The target is the FeoA family protein from Thermodesulfobacteriota.

Target sequence: MTTNINLSNVCVGRSYCILGYELETSEYAQKLRKMGFVEGTPIELAPIKISDPMIFQIRGSRVALRKIEAKQIKVGEL

Starting binder, an antibody Fv with heavy chain (HC) and light chain (LC) each numbered sequentially: VH: QVKLVQSGAEVKKPGASVKVSCKASGYTSTDVIIAWVRQAPGQGLEWIGEIIPVVGFTNYAQKFQGRATMTADTSTSTVYMELSSLRSEDTAVYYCARHDDSDDGMAVWGQGTTVTVSS VL: DIQMTQSPSSLSASVGDRVTITCQASQDVINLVNWYQQKPGKAPKLLIYYADNLQSGVPSRFSGSGSGTDYTFTISSLQPEDIATYYCQQFLLMQVTFGGGTKVEIK

Predicted structure:
């Protein structure tokens, strides 16, 4: 049994990788991939006090997502 | 109850810069996003960008990259938006607006600051 | 950038009429759509957030619906105080675009 979590459920101090998307529309997935949310890419939650939007460290950049957006992104713990 | 109070009207010449302030009063929270939206006379709403003051995270519309700069002074609960290289088409009312971690959009708006750019 | 095509640009209706305003996004915005009312000389007022949630203190005659690229704002029974310009707004991936606005008048 593989337990998939989404990006809205990740914890500070742990590393994750992108596994896919809940909605695989070409436009939405393409936009996320342009921002660096490509399958296999490592991602970490930034250690800051704000709960929404969530701020992530990915590919050397900081990217903000609303929790409802982060729920669309499947991740696995590394 | 949160209120956003903006600085007063500005008259500027083309090529100058303007810096508009937006001060939160009443209730102050570190978990806020302050957005800036402008409206030229007779025109619609245009988003400039936003700042998350507690961490200094800024996010600008592509059109304003390189011209708009947002900063915050958390000790005074004030954010600033500076627009450089002003042109006549920058004449507008500039609003700050707040949304918080409740995800309810831009629920609190400042009164607006009129910026007039004329030669 | 995601474009929001709002229609109509203006409309006139009688008190009591059902008014419908639409916004079409240039791509799927996953219900990240808000609706604002603006009266002349005033700051915008949030009415609807996340496509279909009524903001606190907003009369129940206002509603929103839609999904994907197509979003609808409805006033079930137009009142005189509803004369205003209405704007849709998308905020996918923390980038904001407003629709062009719809001016609502009483005929």
């Amino acid at each position: 049994m593989t337990t998939n979590i989404n990006l809205s459920n990740v914890c500070v101090g742990r590393s994750y990788c992108i596994l896919g998307y809940e909605l695989e529309t070409s436009e939405y997935a393409q936009k996320l991939r342009k921002m660096g949310f490509v399958e296999g890419t490592p991602i970490e939650l930034a250690p800051i006090k704000i709960s929404d939007p969530m701020i992530f460290q990915i590919r050397g950049s900081r990217v903000a997502l609303r929790k409802i957006e982060a729920k669309q992104i499947k991740v696995g713990e590394l | 109850q949160v209120k956003l109070v903006q600085s007063g009207a500005e008259v500027k010449k083309p090529g100058a810069s303007v810096k508009v302030s937006c001060k939160a009063s009443g209730y102050t929270s570190t978990d806020v996003i302050i957005a800036w939206v402008r409206q030229a006379p007779g025109q619609g709403l245009e988003w400039i960008g936003e700042i998350i003051p507690v961490v200094g995270f800024t996010n600008y519309a592509q059109k304003f990259q390189g011209r708009a700069t947002m900063t915050a002074d958390t000790s005074t609960s004030t954010v600033y938006m500076e627009l450089s290289s002003l042109r006549s088409e920058d004449t507008a009312v500039y609003y700050c607006a707040r949304h918080d971690d409740s995800d309810d959009g831009m629920a609190v708006w400042g009164q607006g600051t009129t910026v007039t750019v004329s030669s | 950038d995601i474009q929001m095509t709002q229609s109509p640009s203006s409309l006139s209706a009688s008190v009591g009429d059902r008014v419908t305003i639409t916004c079409q996004a240039s791509q799927d915005v996953i219900n990240l759509v808000n609706w604002y009312q603006q009266k002349p000389g005033k700051a915008p007022k949030l009415l609807i957030y996340y496509a279909d949630n009524l903001q606190s203190g907003v009369p129940s005659r206002f509603s929103g619906s839609g999904s994907g690229t197509d979003y609808t704002f409805t006033i079930s029974s137009l009142q005189p105080e509803d004369i205003a310009t209405y704007y849709c707004q998308q905020f996918l991936l923390m980038q904001v675009t407003f629709g062009g606005g719809t001016k609502v008048e009483i005929k």

Every structure and every verdict on binding here is computed; none comes from an experiment.

## Trial 1: LC Y50→F

For the LC Y50→F variant, predicted binding to the target probably persists unchanged, so the starting design remains the current lead. Residue 50 sits in CDR-L2, at the rim of the interface. The tyrosine makes only slight contact with the target's R66 and I68, and the phenylalanine keeps just a light touch on I68. Elsewhere, LC L32 settles against I68. The swap removes a hydroxyl but keeps the aromatic ring, which may be why so little changes.

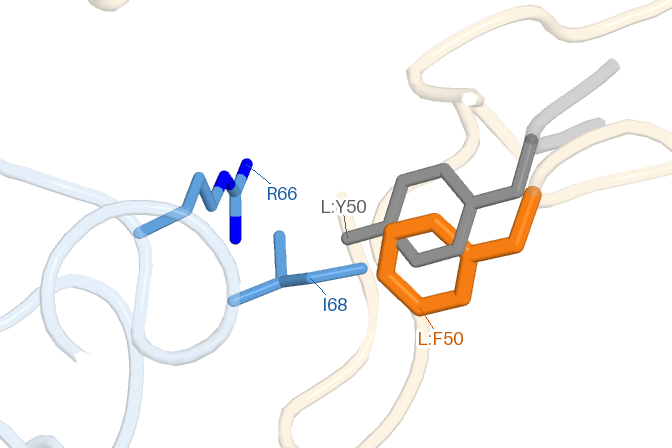
Close-up of LC Y50→F with the target's R66 and I68; the old side chain is gray, the new one orange and the target's residues blue. These views use one predicted model apiece and draw its polar contacts as dashes; the text counts only contacts that most of the models share.

## Trial 2: HC H99→I

The modelled interaction between the target and the HC H99→I variant is essentially unaffected, and the current lead stays as it is. H99 lies in CDR-H3, where it only grazes the target's R66. Isoleucine grazes the same residue in much the same way. The swap trades a polar ring for a greasy, branched side chain, but with so little contact before or after, the chemistry at this position probably has little to act on.

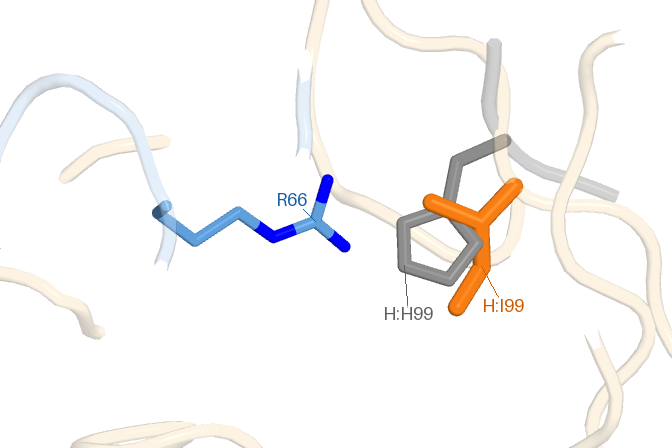
Close-up of HC H99→I beside the target's R66.

## Trial 3: HC I33→L/I52→L

The binder is altered by HC I33→L/I52→L. Its predicted grip on the target is kept about as it was, and neither swap is carried forward. I33, in CDR-H1, lies against the target's P53, and leucine does the same. I52, in CDR-H2, makes light contact with the target's I50, P53 and I55; its leucine replacement sits more firmly on I50. On the light chain, Q27 gains contact with the target's K31, and M94 with L65. Leucine and isoleucine are similar in size and equally nonpolar, so a near-neutral result for the pair is unsurprising.

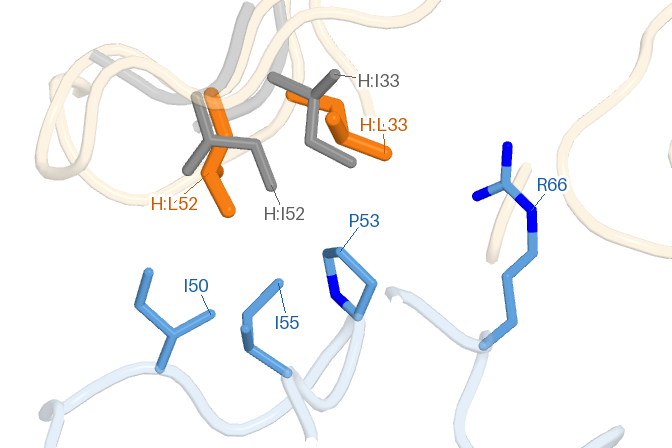
Close-up of HC I33→L/I52→L with the target's I50, P53, I55 and R66.

## Trial 4: LC L92→Y

For the LC L92→Y variant, the interface with the target is predicted to bind no differently, give or take a little, and the current lead stands. L92 belongs to CDR-L3 and rests on the target's Y28; the tyrosine rests there too. Several contacts appear around it: HC V54 with the target's I48, LC I30 with E69, and an H-bond from LC Q27 to K31. These additions do not show up as a predicted gain, and the contacts do not say why.

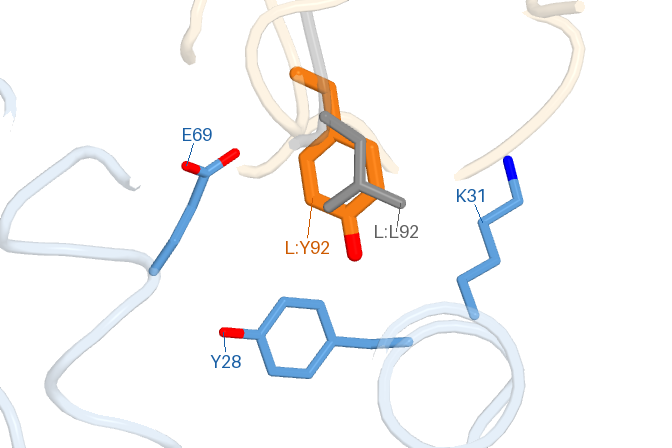
Close-up of LC L92→Y with the target's Y28, K31 and E69.

## Trial 5: LC I30→R

Binding-wise, the LC I30→R variant is improved, according to the prediction, and it becomes the current lead. Residue 30 is in CDR-L1, facing a helical part of the target. The isoleucine covers Y28 and nothing else. The arginine still covers Y28, but also reaches the target's Q72, packing against it and forming an H-bond. A likely reason is that a long, polar side chain can engage both neighbors, whereas isoleucine has no polar group to offer the glutamine.

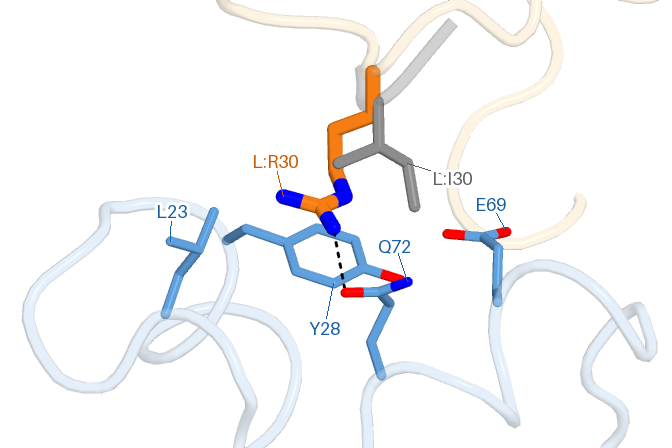
Close-up of LC I30→R with the target's L23, Y28, E69 and Q72.

## Trial 6: HC D31→E/G56→D

Predicted affinity for the target after HC D31→E/G56→D: improved. The current lead now carries both swaps as well as LC R30. D31, in CDR-H1, touches the target's I50. The longer glutamate spreads over I48, K49 and I50, and its side chain H-bonds to the backbone of K49. G56, in CDR-H2, has no steady contact with the target, and neither does the aspartate that replaces it. Nearby, HC I33 gains contact with I50, I52 with I55, and V54 with I48. The extra reach of glutamate plausibly helps, but the two swaps are never separated, so a contribution from D56 cannot be excluded.

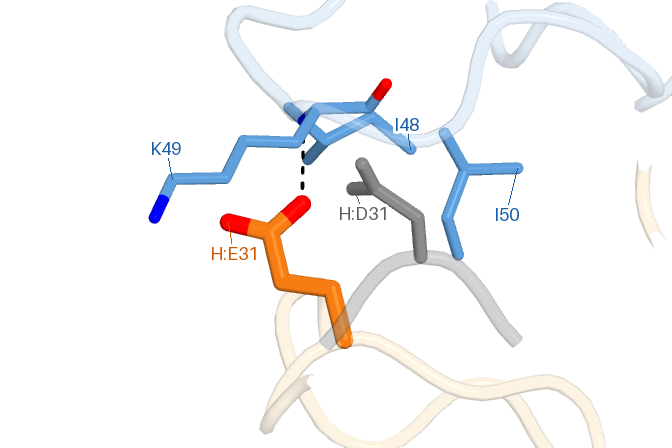
Close-up of HC D31→E, with the old binder laid onto the new pose, and the target's I48, K49 and I50.

## Trial 7: HC V32→P/I52→P

For the HC V32→P/I52→P variant, predicted binding to the target probably deteriorates, and by a large margin; the current lead is kept. V32, in CDR-H1, only brushes the target's I50, while I52, in CDR-H2, sits against I55. Neither proline holds a steady contact. The damage spreads to HC E31, which loses I48, K49 and its H-bond to the K49 backbone. Proline restricts the backbone, so the loops may no longer present their side chains well. Which of the two prolines does more harm is unknown.

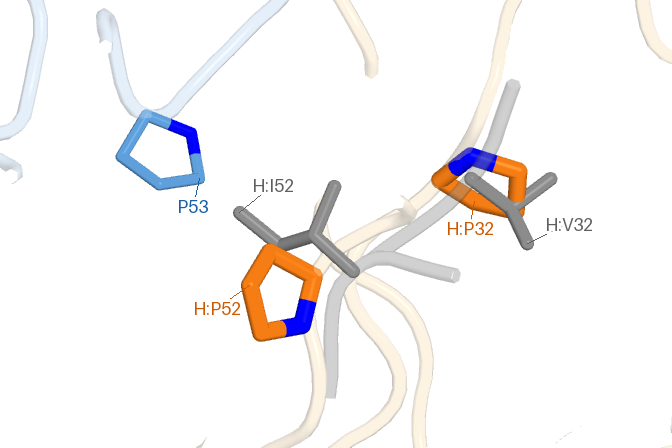
Close-up of HC V32→P/I52→P, with the old binder laid onto the new pose, and the target's P53.

## Trial 8: LC R30→Y

The modelled interaction between the target and the LC R30→Y variant suffers badly, so R30 stays in the current lead. The arginine in CDR-L1 lies along the target's Y28 and Q72 and H-bonds to Q72. The tyrosine manages only weak contact with Y28 and I68, and loses Q72 altogether. An aromatic ring might seem a natural partner for Y28, but here it apparently cannot replace what the long, charged side chain provides.

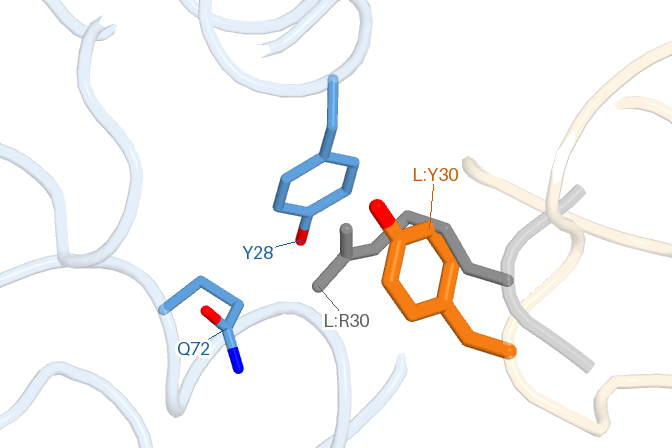
Close-up of LC R30→Y with the target's Y28 and Q72.

## Trial 9: LC R30→Q

The binder is altered by LC R30→Q. Its grip on the target is thereby loosened, the prediction says, and the current lead keeps its arginine. Glutamine retains two of the arginine's interactions, the contact with the target's Y28 and the H-bond to Q72, but no longer packs against Q72. The H-bond alone therefore does not seem to be enough. Glutamine is shorter and uncharged, and the lost reach, the lost charge or both may explain the drop.

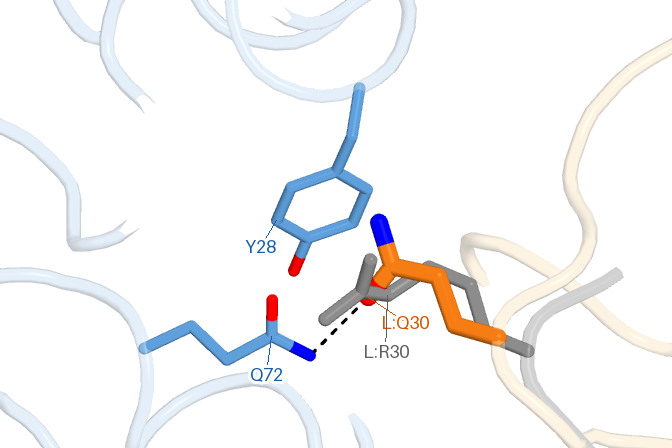
Close-up of LC R30→Q with the target's Y28 and Q72.

## Trial 10: HC D101→E

For the HC D101→E variant, the interface with the target is expected to bind about as before, and the current lead is unchanged. D101 is in CDR-H3, near a loop of the target, and lightly touches I50 and D52. The glutamate touches K49, I50, S51 and D52, all just as lightly. The swap lengthens the side chain and keeps its negative charge; the wider but still weak contact brings no predicted benefit.

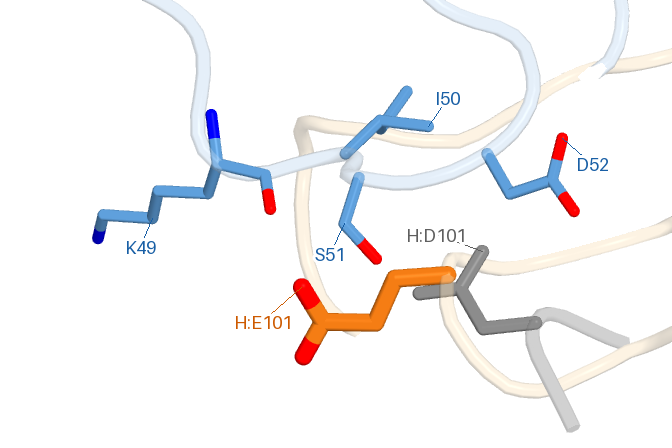
Close-up of HC D101→E with the target's K49, I50, S51 and D52.

## Trial 11: LC L93→N

Binding-wise, the LC L93→N variant is impaired in the prediction, and the current lead keeps its leucine. L93, in CDR-L3, nestles among the target's Y28, K31, M35 and E69, while its backbone H-bonds to E69. Asparagine keeps that backbone H-bond but loses all the side-chain packing. The surroundings shift too: LC R30 moves from Y28 to I68 and gives up its H-bond to Q72, and HC H99 loses an H-bond to R66. New contacts from HC F57 to I55 and from LC L32 to R66 do not make up for this. The likely cause is a small polar side chain where a nonpolar one had been well buried.

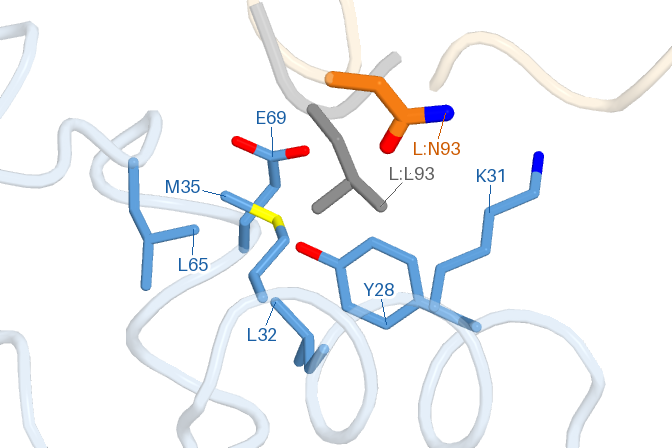
Close-up of LC L93→N with the target's Y28, K31, L32, M35, L65 and E69.

## Trial 12: HC F57→L

Predicted affinity for the target after HC F57→L: roughly unchanged, and the swap is not adopted. F57, in CDR-H2, lies across the target's R62, V63 and A64, on a strand. Leucine is smaller and only skims R62 and A64. That looks like a real loss of contact, yet the prediction barely registers it, and the contacts do not explain why.

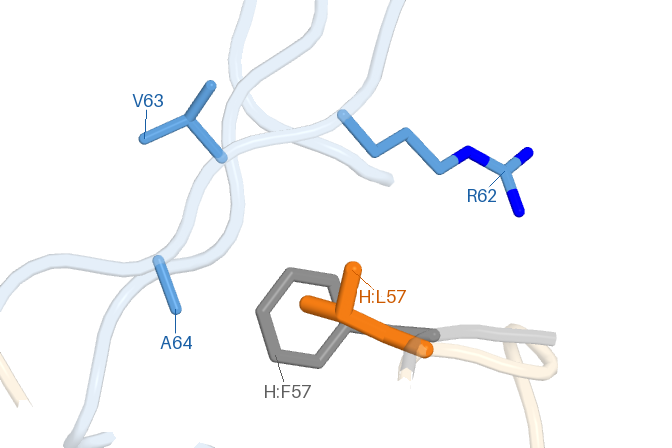
Close-up of HC F57→L with the target's R62, V63 and A64.

## Trial 13: HC V32→L/LC Y50→K

For the HC V32→L/LC Y50→K variant, predicted binding to the target probably deteriorates, and the current lead holds. HC V32 and its leucine replacement both just brush the target's I50. At LC 50, the tyrosine of the current lead packs against I68, whereas the lysine leaves it for a faint contact with D52. LC R30 also loses its H-bond to Q72, although HC E31 gains one to the backbone of I50. Giving up a nonpolar contact for a weak one near an acidic residue may be a poor exchange, but the two swaps are tested only together.

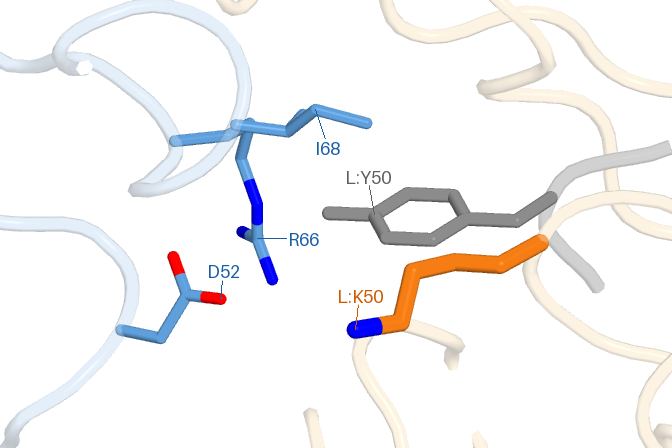
Close-up of LC Y50→K with the target's D52, R66 and I68.

## Trial 14: LC Y50→L

The modelled interaction between the target and the LC Y50→L variant suffers, so the tyrosine remains in the current lead. Here the position is changed by itself. Leucine is nonpolar, yet it finds no steady contact and I68 is left uncovered. HC V55 also lets go of the target's R62, and HC H99 loses its H-bond to R66. Since phenylalanine was tolerated here in the starting design, an aromatic ring may matter more than a greasy character alone.

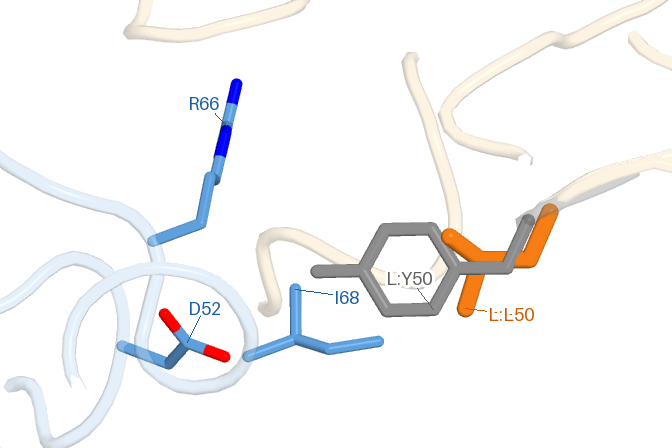
Close-up of LC Y50→L with the target's D52, R66 and I68.

## Trial 15: HC D104→P

The binder is altered by HC D104→P. Its grip on the target is thereby tightened, by prediction, and the variant becomes the current lead. D104, in CDR-H3, has no steady contact with the target. The proline lies against R66, and nearby HC S102 forms a backbone-to-backbone H-bond with D52. HC H99 loses its H-bond to R66 in exchange. Proline's rigidity may help this loop hold a favorable shape, though that is only an inference.

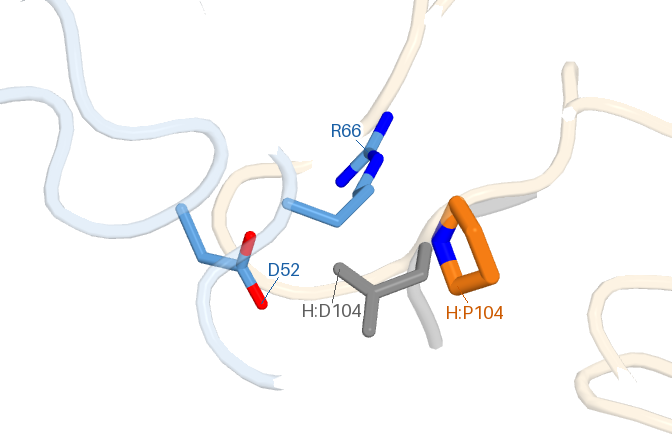
Close-up of HC D104→P with the target's D52 and R66.

## Trial 16: LC Q27→F

For the LC Q27→F variant, the interface with the target is predicted to bind better, and the swap joins the current lead. Q27, in CDR-L1, barely meets the target's E27 and K31. Phenylalanine packs firmly against both, while LC M94 gives up its contact with R66. The larger aromatic side chain probably covers more of the helix surface than glutamine does.

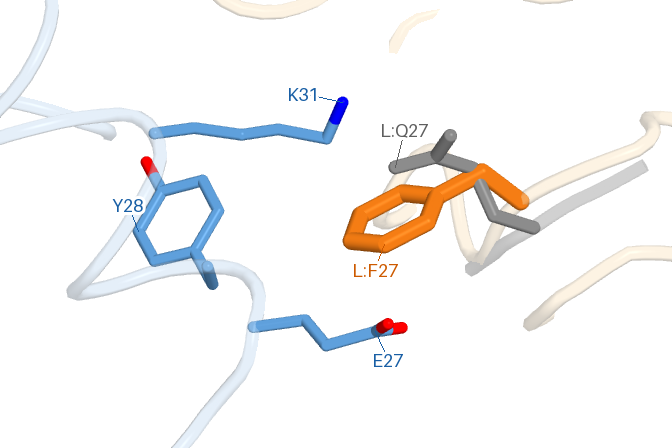
Close-up of LC Q27→F with the target's E27, Y28 and K31.

## The final design and what this target favors

The last lead is also the overall best, and it is predicted to bind far better than the starting design. It carries HC D31→E, G56→D and D104→P with LC Q27→F and I30→R.

Final sequence: VH: QVKLVQSGAEVKKPGASVKVSCKASGYTSTEVIIAWVRQAPGQGLEWIGEIIPVVDFTNYAQKFQGRATMTADTSTSTVYMELSSLRSEDTAVYYCARHDDSDPGMAVWGQGTTVTVSS VL: DIQMTQSPSSLSASVGDRVTITCQASFDVRNLVNWYQQKPGKAPKLLIYYADNLQSGVPSRFSGSGSGTDYTFTISSLQPEDIATYYCQQFLLMQVTFGGGTKVEIK

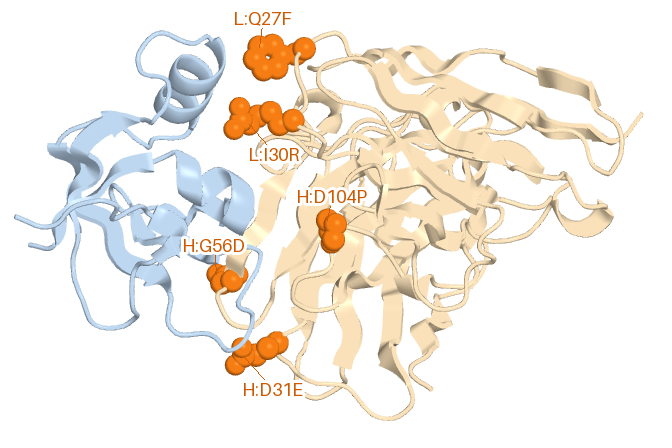
The whole final complex, with the target pale blue, the binder pale orange and the side chains that differ from the start shown as orange spheres.

The predictions favor a light chain that covers the target's helices with a mix of side chains. Position 30 wants arginine: isoleucine, tyrosine and glutamine all fare worse there. In the final model the arginine still packs on Y28 and Q72, though its H-bond to Q72 is no longer seen, so that bond should not be treated as essential. Position 27 favors phenylalanine over glutamine, against E27 and K31. Position 93 needs a nonpolar side chain such as leucine among Y28, K31, M35 and E69; asparagine keeps the backbone H-bond and still loses ground. Position 50 seems to want an aromatic residue near I68. Leucine is predicted to be worse, lysine was worse alongside another swap, and phenylalanine was neutral, though only in the starting design.

On the heavy chain, the target's loop from I48 to P53 favors nonpolar side chains at 33, 52 and 54, with glutamate at 31 reaching the K49 backbone. The case for glutamate is provisional, because it arrived together with D56. Leucine is tolerated at 33 and 52 as a pair, but prolines at 32 and 52 together are best avoided. Proline at 104 is favored over aspartate, so the effect of proline depends on where it is placed. In CDR-H3, D101 H-bonds with S51 and the backbone of D52 in the final model, and glutamate there was neutral earlier.

Some positions look forgiving: HC 99 accepts isoleucine, HC 57 accepts leucine and LC 92 accepts tyrosine, all with little predicted change. The broader lesson is to fill nonpolar pockets with nonpolar side chains, to use long polar or charged ones where they can reach a partner, and not to assume that more contacts always mean a better predicted binder.